# Interface mutations in a minibinder against an Mrr domain protein

The target was a restriction endonuclease type IV Mrr domain-containing protein from Ignavibacteriales.

Target sequence: MNMERRREIDLLIEEFWKKGYLTLFRKFGTYLPEPSNIGGFEVDVIAKQKDNLAIGITLSDQDFKDPAFIKNKLSYLAQRQSRGTNKKVQLFVGVSILNLKFAKALLDELDPETKRNIKLFQIAEKPDLFIRKENRIEKILFS

Starting binder sequence: MTEEDKKDLEDLLRFVDKTNEDNVKDSDVKEFVKQVRRAIKKGLDEEDLLVLVKQFRMIKRKYPGKSVDEMAKIAEGKQ

Folding the sequences together gives this model.
């Protein structure tokens, strides 16, 4: 599978950890189970913090070719409630810097209560993997 | 928690303690160790511990027949 896709989801999970969530399901994990679709929509991460559940997705350049689909997906996922508590499930959305303005514009078109349940963040720069690999190799070889 | 859960929790904590995440080659083990270390800093209740025990059992399935000490060495590439 695409290493860039795996890395985007890894970065999303780091944000969940910073907020105190435990990852329960994730795409492209070998030890964790993959999440089932929610309402027919694919999701990338399901996580928990105490009684609170959260959904994580990433949106690619391809996804932004169909903004109506994105809006439907965001609206649906941000309105989910956990079965045990009936608390709203928090929705985290990761996008690249190139799509950040467009994503904000789409969020602004949603119902305000729905928008408040969505946290949007920028995924780190995608094409920097080679530089990171060289830095790691250099430290191993010359430390 | 059951007695089996408590034993696995003790093994989980020893595994995380013996594993230096900077040296881990297995990306699943690295991810799990990072998660546990972050979760300990935030505080854990019994339900959180049971989630981590279940996930530790998934990691153990990658290392059938290995002790915790052997798992840590293998995950770091020491065999």
């Amino acid at each position: 599978m695409n290493m860039e896709r795996r890395r985007e989801i890894d970065l999303l999970i780091e944000e969940f950890w910073k907020k105190g969530y435990l990852t329960l399901f994730r795409k492209f994990g070998t030890y964790l189970p993959e999440p089932s679709n929610i309402g027919g929509f694919e999701v990338d991460v399901i996580a928990k913090q105490k009684d609170n559940l959260a959904i994580g997705i990433t949106l690619s350049d391809q996804d932004f070719k169909d903004p109506a689909f994105i809006k439907n997906k965001l609206s649906y996922l941000a309105q989910r409630q956990s079965r045990g508590t009936n608390k709203k499930v928090q929705l985290f959305v990761g996008v690249s810097i190139l799509n950040l303005k467009f994503a904000k514009a789409l969020l602004d078109e949603l119902d305000p209560e729905t928008k408040r349940n969505i946290k949007l963040f920028q995924i780190a720069e995608k094409p920097d993997l080679f530089i990171r690999k060289e830095n790691r190799i250099e430290k191993i070889l010359f430390s | 928690m059951t007695e089996e859960d408590k034993k696995d929790l003790e093994d989980l904590l020893r595994f995380v303690d013996k594993t230096n995440e900077d040296n881990v080659k297995d990306s699943d083990v690295k991810e799990f160790v990072k998660q546990v270390r972050r979760a300990i800093k935030k505080g854990l209740d019994e339900e959180d511990l049971l989630v981590l025990v279940k996930q530790f059992r998934m990691i153990k399935r990658k290392y059938p027949g290995k002790s915790v000490d052997e798992m840590a060495k293998i995950a770091e590439g020491k065999q």

All structures and outcomes below were computed by prediction, and none was measured in an experiment.

## Binder helices 2 and 3 and the loop between them

The binder mutant Asp28→Glu/Met58→Arg came out behind the starting design in the prediction. Asp28, on helix 2, had hydrogen-bonded to target Thr30 and rested against target Thr30 and Tyr31. Glu28 kept the packing but bonded to the backbone of target Tyr31 instead, as did Arg58 on helix 3. Binder Arg38 also lost its salt bridge to target Glu14. The new bonds apparently did not compensate, and the starting design remained the incumbent.

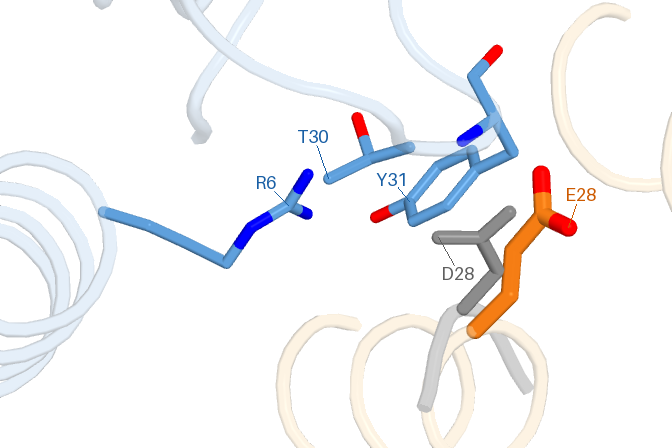
Asp28→Glu beside target Arg6, Thr30 and Tyr31, with the old side chain in gray, the new one in orange and target residues in blue. Throughout, dashed lines are the polar contacts of just the one model drawn; a bond that most other predictions lack is treated as absent in the text.

Val51→Ile/Gln55→Met, both on helix 3, gave a predicted loss. Met55 still lay against target Tyr31 and Leu32, but without glutamine's amide it gave up the hydrogen bond to the backbone of target Thr23. Ile51 touched target Leu24 and lost valine's contact with target Leu22. Elsewhere, binder Gln35 gained contacts, while binder Lys42 lost its bond to the backbone of target Lys18.

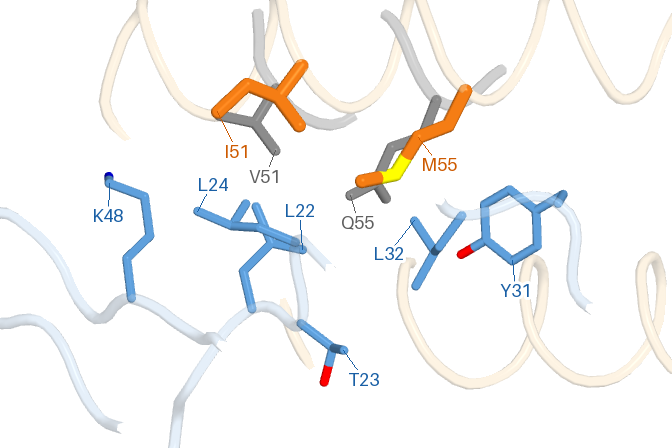
Val51→Ile/Gln55→Met with target Leu22, Thr23, Leu24, Tyr31 and Leu32.

With Asp28→Glu/Lys62→Glu, the modelled interface deteriorated sharply. The binder could no longer be placed reliably, so no new contacts could be read. Lys62, on helix 3, had made no lasting contact with the target. Replacing the hydrogen-bonded Asp28 was therefore the likelier cause, although the charge reversal could have contributed.

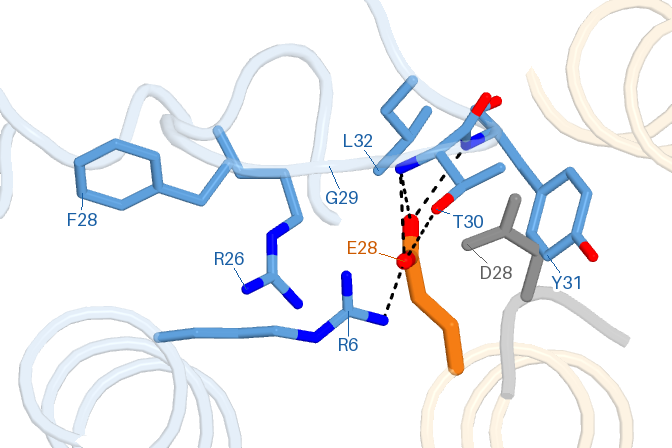
Asp28→Glu near target Arg26, Thr30 and Tyr31.

Lys42→Arg left the prediction essentially unchanged and was not retained. Both versions of this helix 2 residue hydrogen-bonded to the backbone of target Lys18 and lay against target Gly20, suggesting that either long, basic side chain could serve. Arginine added packing against target Lys18, while binder Asp28 lost its packing against target Thr30.

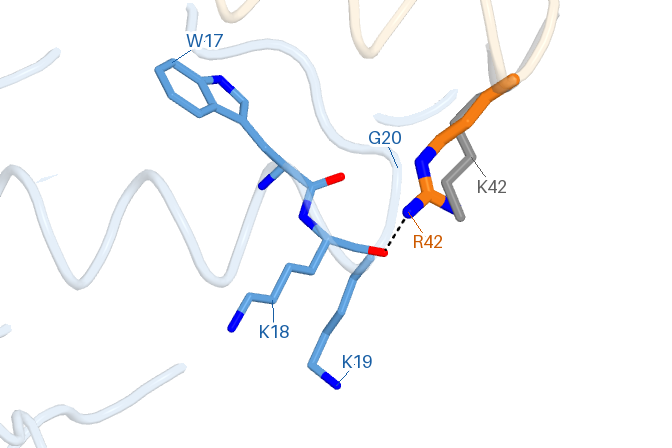
Lys42→Arg alongside target Trp17, Lys18, Lys19 and Gly20.

Asp28→Trp/Gly43→Ala produced a large predicted loss, with no dependable binding arrangement. Tryptophan put a bulky ring where a small carboxylate had bonded to target Thr30. Alanine may have restricted the binder loop, where the Gly43 backbone had hydrogen-bonded to target Lys50. The two effects could not be separated.

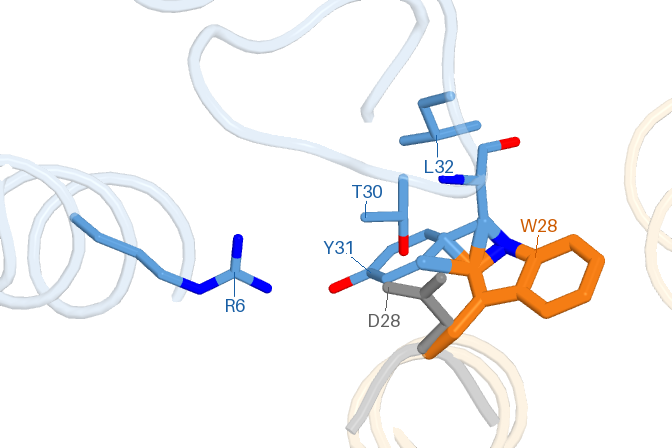
Asp28→Trp with target Arg6, Thr30, Tyr31 and Leu32.

Val51→Leu/Lys62→Arg was predicted to weaken binding. Leu51 kept the contacts with target Leu22 and Leu24 and reached target Lys48, but the binder shifted and its Arg38 lost the salt bridge to target Glu14. Position 62 formed no stable contact with either side chain. Leucine's shape may have fitted the target's strands less well, though Arg62 could not be excluded as a cause.

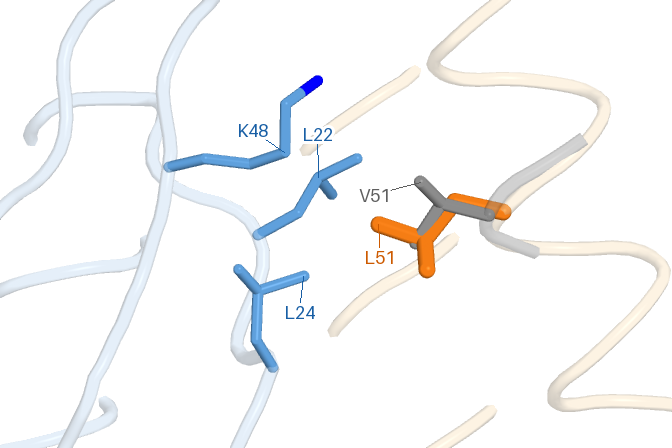
Val51→Leu facing target Leu22, Leu24 and Lys48.

Asp28→Glu alone fell far behind the incumbent in the prediction, and the binder's placement became uncertain. Glutamate has the same charge with an extra methylene, so the hydrogen bond to target Thr30 probably depended on aspartate's short reach. The loss had been milder alongside Met58→Arg, perhaps because that arginine supplied its own bond to the backbone of target Tyr31.

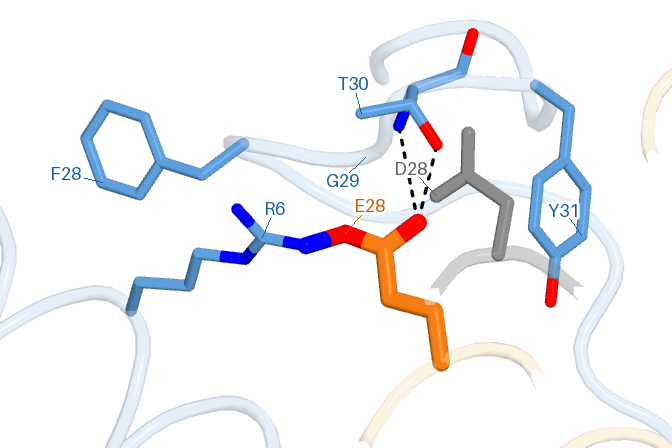
Asp28→Glu next to target Gly29, Thr30 and Tyr31.

## The target's Leu22 strand and Trp17 helix

Val51→Ile alone gave a predicted gain and became the incumbent. Isoleucine kept valine's β-branching and its contacts with target Leu22 and Leu24 while extending to target Lys48, plausibly filling this largely hydrophobic patch better. The salt bridge from binder Arg38 to target Glu14 was lost. The Leu51 mutant had shown the same contact changes, so contacts alone did not explain their different outcomes. This result also pointed to Gln55→Met as the liability in the earlier Ile51 double mutant.

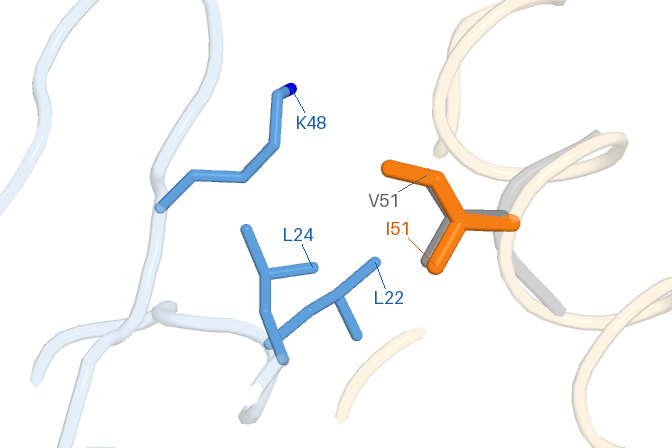
Val51→Ile facing target Leu22, Leu24 and Lys48.

With Arg38→Tyr/Leu44→Ala, the modelled interface improved, and both mutations were carried forward. In the incumbent, Arg38 had only leaned on target Trp17. Tyr38 packed against target Trp17 and Lys18 and hydrogen-bonded to target Glu14, as suits an aromatic ring tipped with a hydroxyl. Binder Ser27 also gained a bond to target Arg6, and binder Lys42 gained packing against target Lys18. Loop position 44 had no persistent contact before or after, making tyrosine the likelier, though unproven, source of the gain.

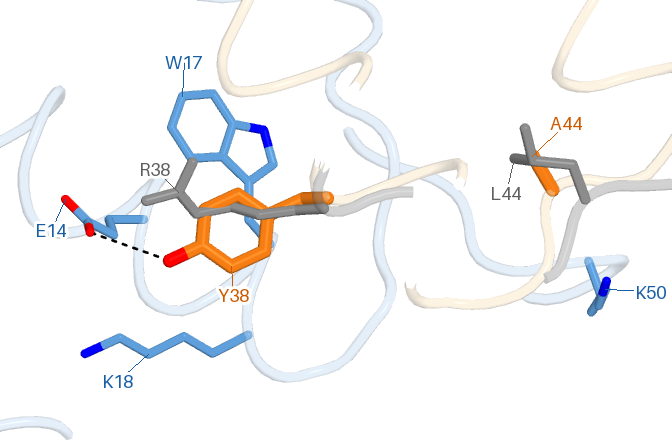
Arg38→Tyr/Leu44→Ala with target Glu14, Trp17, Lys18 and Lys50.

Tyr38→Leu was predicted to weaken binding greatly relative to the new incumbent. Leucine still met target Trp17, but lost both the hydrogen bond to target Glu14 and the packing against target Lys18. Hydrophobicity alone thus seemed a poor substitute for tyrosine's reach, flat ring and polar tip.

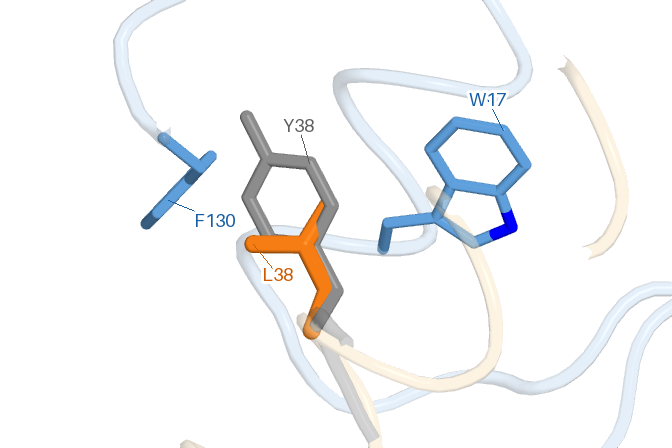
Tyr38→Leu with target Trp17 and Phe130, the previous binder superimposed on the new pose.

Gln35→Glu/Tyr38→Lys brought a large predicted loss and left no trustworthy model of the complex. Gln35, on helix 2, had hydrogen-bonded to target Trp17 and Thr23, including the latter's backbone, and packed against both and against target Leu22. Glutamate would remove the amide's hydrogen-bond donor and put a charge in this snug site, while Lys38 lacked the aromatic ring. Either could have been responsible.

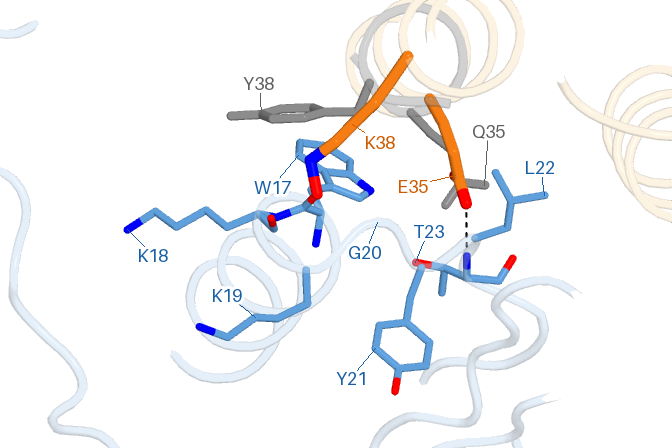
Gln35→Glu/Tyr38→Lys with target Trp17, Lys18, Leu22 and Thr23.

The prediction put Gln35→Asn/Glu47→Gln far behind the incumbent. The shorter Asn35 held on to target Trp17 but no longer reached target Leu22 or Thr23. Gln47 removed a negative charge near target Asp51 and only grazed target Lys48. Any relief of repulsion was apparently outweighed by the lost contacts, which also included the bond from binder Tyr38 to target Glu14.

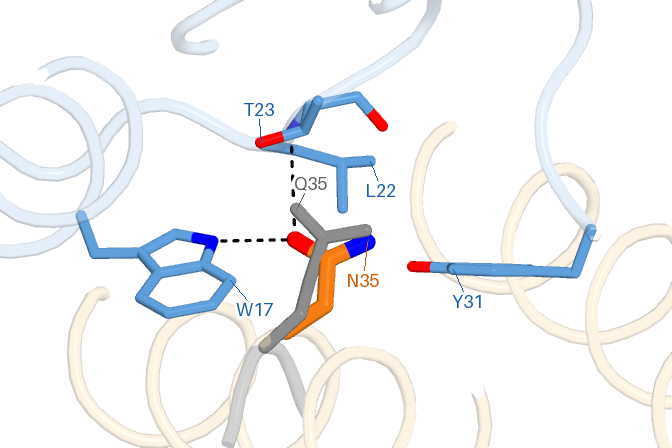
Gln35→Asn among target Trp17, Leu22, Thr23 and Tyr31.

## Around target Tyr31, Trp17 and Lys48

Glu31→Ala/Tyr38→His resulted in a predicted loss. Binder Glu31 had packed against target Trp17 and Tyr31 and formed a salt bridge with target Arg26, while sitting near the like-charged target Asp10. Alanine merely brushed the two rings. His38 kept only the contact with target Trp17, as Leu38 had, which suggested that a smaller ring could not replace tyrosine. The share of each mutation remained unresolved.

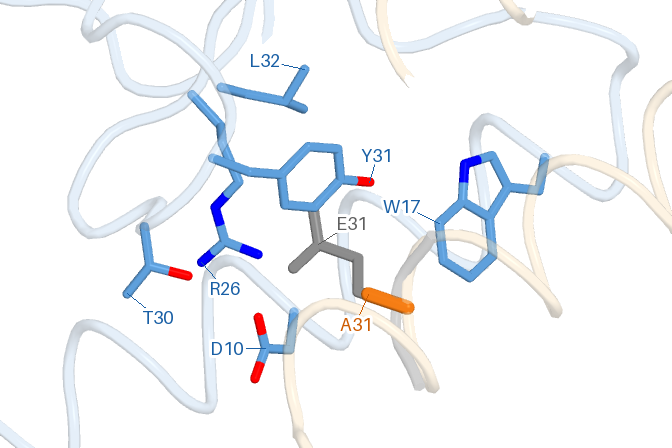
Glu31→Ala with target Asp10, Trp17, Arg26 and Tyr31.

Gln35→Asn/Met58→Trp made the modelled interface deteriorate severely. Trp58 lay against target Tyr31 as methionine had and found no new partner. Asn35 again kept target Trp17 and lost target Leu22 and Thr23. Neither Asn35 mutant isolated that mutation, but their shared pattern suggested that glutamine's length was needed to span the target's helix and strand.

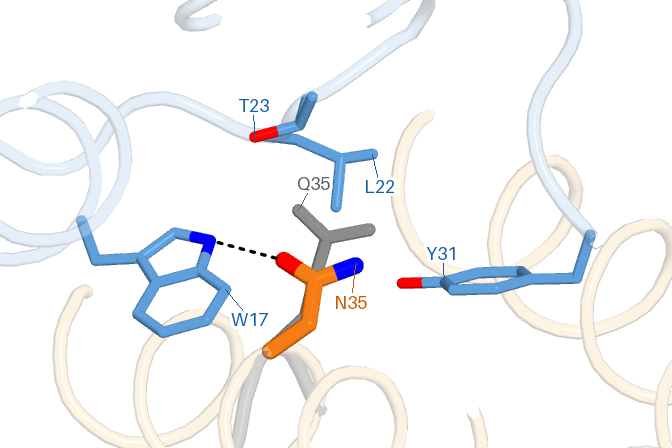
Gln35→Asn shown with target Trp17, Leu22, Thr23 and Tyr31.

Asp48→Gln was about neutral in the prediction, and the incumbent stood. Gln48, on helix 3, preserved the packing against target Leu22 but gave up the salt bridge to target Lys48. Neighbouring binder Glu47 took over that pairing, which may have cushioned the change. Other losses, including the salt bridge from binder Lys34 to target Glu14, carried no evident net cost.

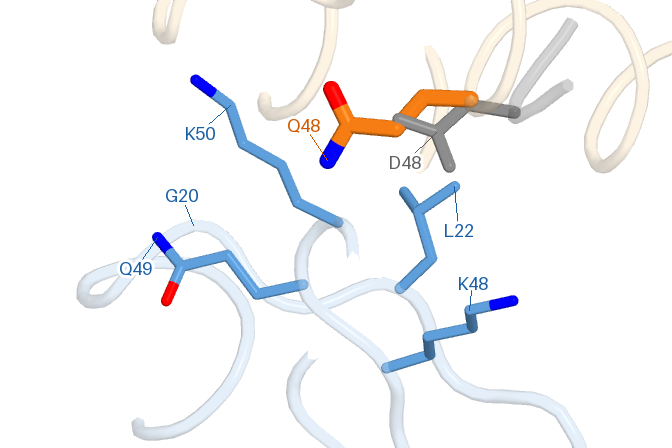
Asp48→Gln near target Leu22, Lys48 and Lys50.

Glu31→Ser/Ala44→Leu came out ahead in the prediction and became the incumbent. Ser31 made only glancing contact with target Trp17 and Tyr31, giving up the salt bridge to target Arg26 but also the like-charge approach to target Asp10. The restored Leu44 just reached target Lys50. Nearby, salt bridges formed from binder Glu47 to target Lys48 and from binder Asp48 to target Lys50. Reduced repulsion or a better-seated loop could have explained the gain, but neither mutation was tested alone.

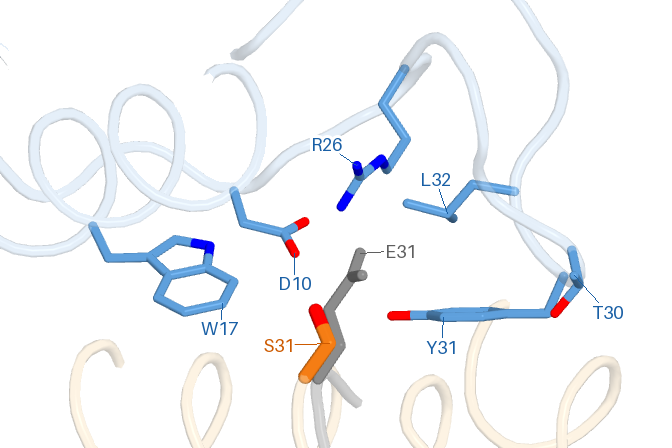
Glu31→Ser with target Asp10, Trp17, Arg26 and Tyr31.

Phe32→Leu led to a large predicted loss. Phe32, on helix 2, had rested against target Tyr31, whereas leucine maintained no contact with the target. Since both side chains are hydrophobic, the size and aromatic surface of phenylalanine were probably what mattered.

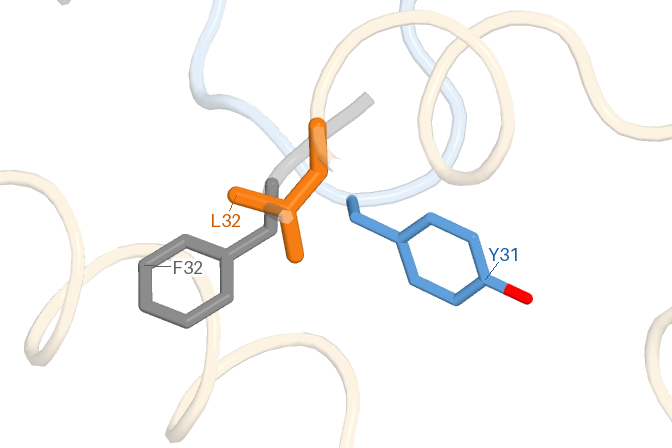
Phe32→Leu beside target Tyr31.

## The interface as a whole

The best design carried Glu31→Ser/Arg38→Tyr/Val51→Ile, with position 44 back at its original leucine. It came out far ahead of the starting design in the prediction, and its interface was modelled with confidence.

Final binder sequence: MTEEDKKDLEDLLRFVDKTNEDNVKDSDVKSFVKQVRYAIKKGLDEEDLLILVKQFRMIKRKYPGKSVDEMAKIAEGKQ

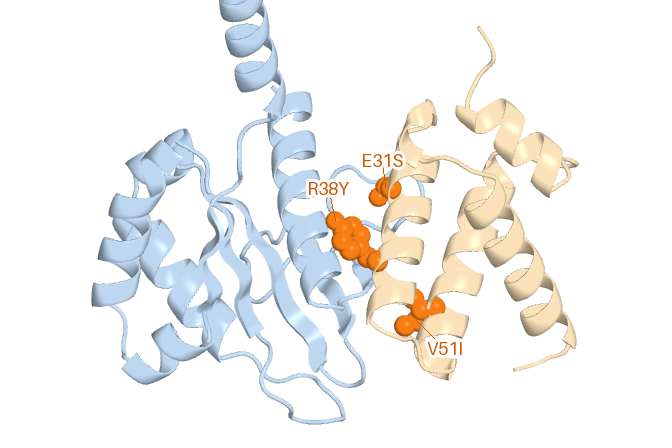
The final complex, with the target in pale blue, the binder in pale orange and side chains that differ from the start as orange spheres.

On binder helix 2, the predictions favored a short aspartate at 28 to bond with target Thr30 and a phenylalanine at 32 against target Tyr31. They also favored a glutamine at 35 spanning target Trp17 and Thr23, and a tyrosine at 38 to cover target Trp17 and Lys18 while bonding to target Glu14. Binder position 42 accepted lysine or arginine. Position 31 did well as a small, neutral serine, at least alongside binder Leu44.

On helix 3, the predictions favored isoleucine at 51 over target Leu22, Leu24 and Lys48, and glutamine at 55 to bond with the backbone of target Thr23. Binder Leu52 added hydrophobic contact with target Leu22, as binder Met58 and Ile59 did with target Tyr31. The acidic binder residues Asp45, Glu47 and Asp48 paired with target Lys48 and Lys50, although the charge on Asp48 was dispensable when tested.

The clearest changes to avoid, according to the predictions, were lengthening binder Asp28 and replacing the ring at 32 or 38 with leucine, each very costly alone. Double mutants also argued against shortening or charging binder Gln35, and against removing the amide of binder Gln55.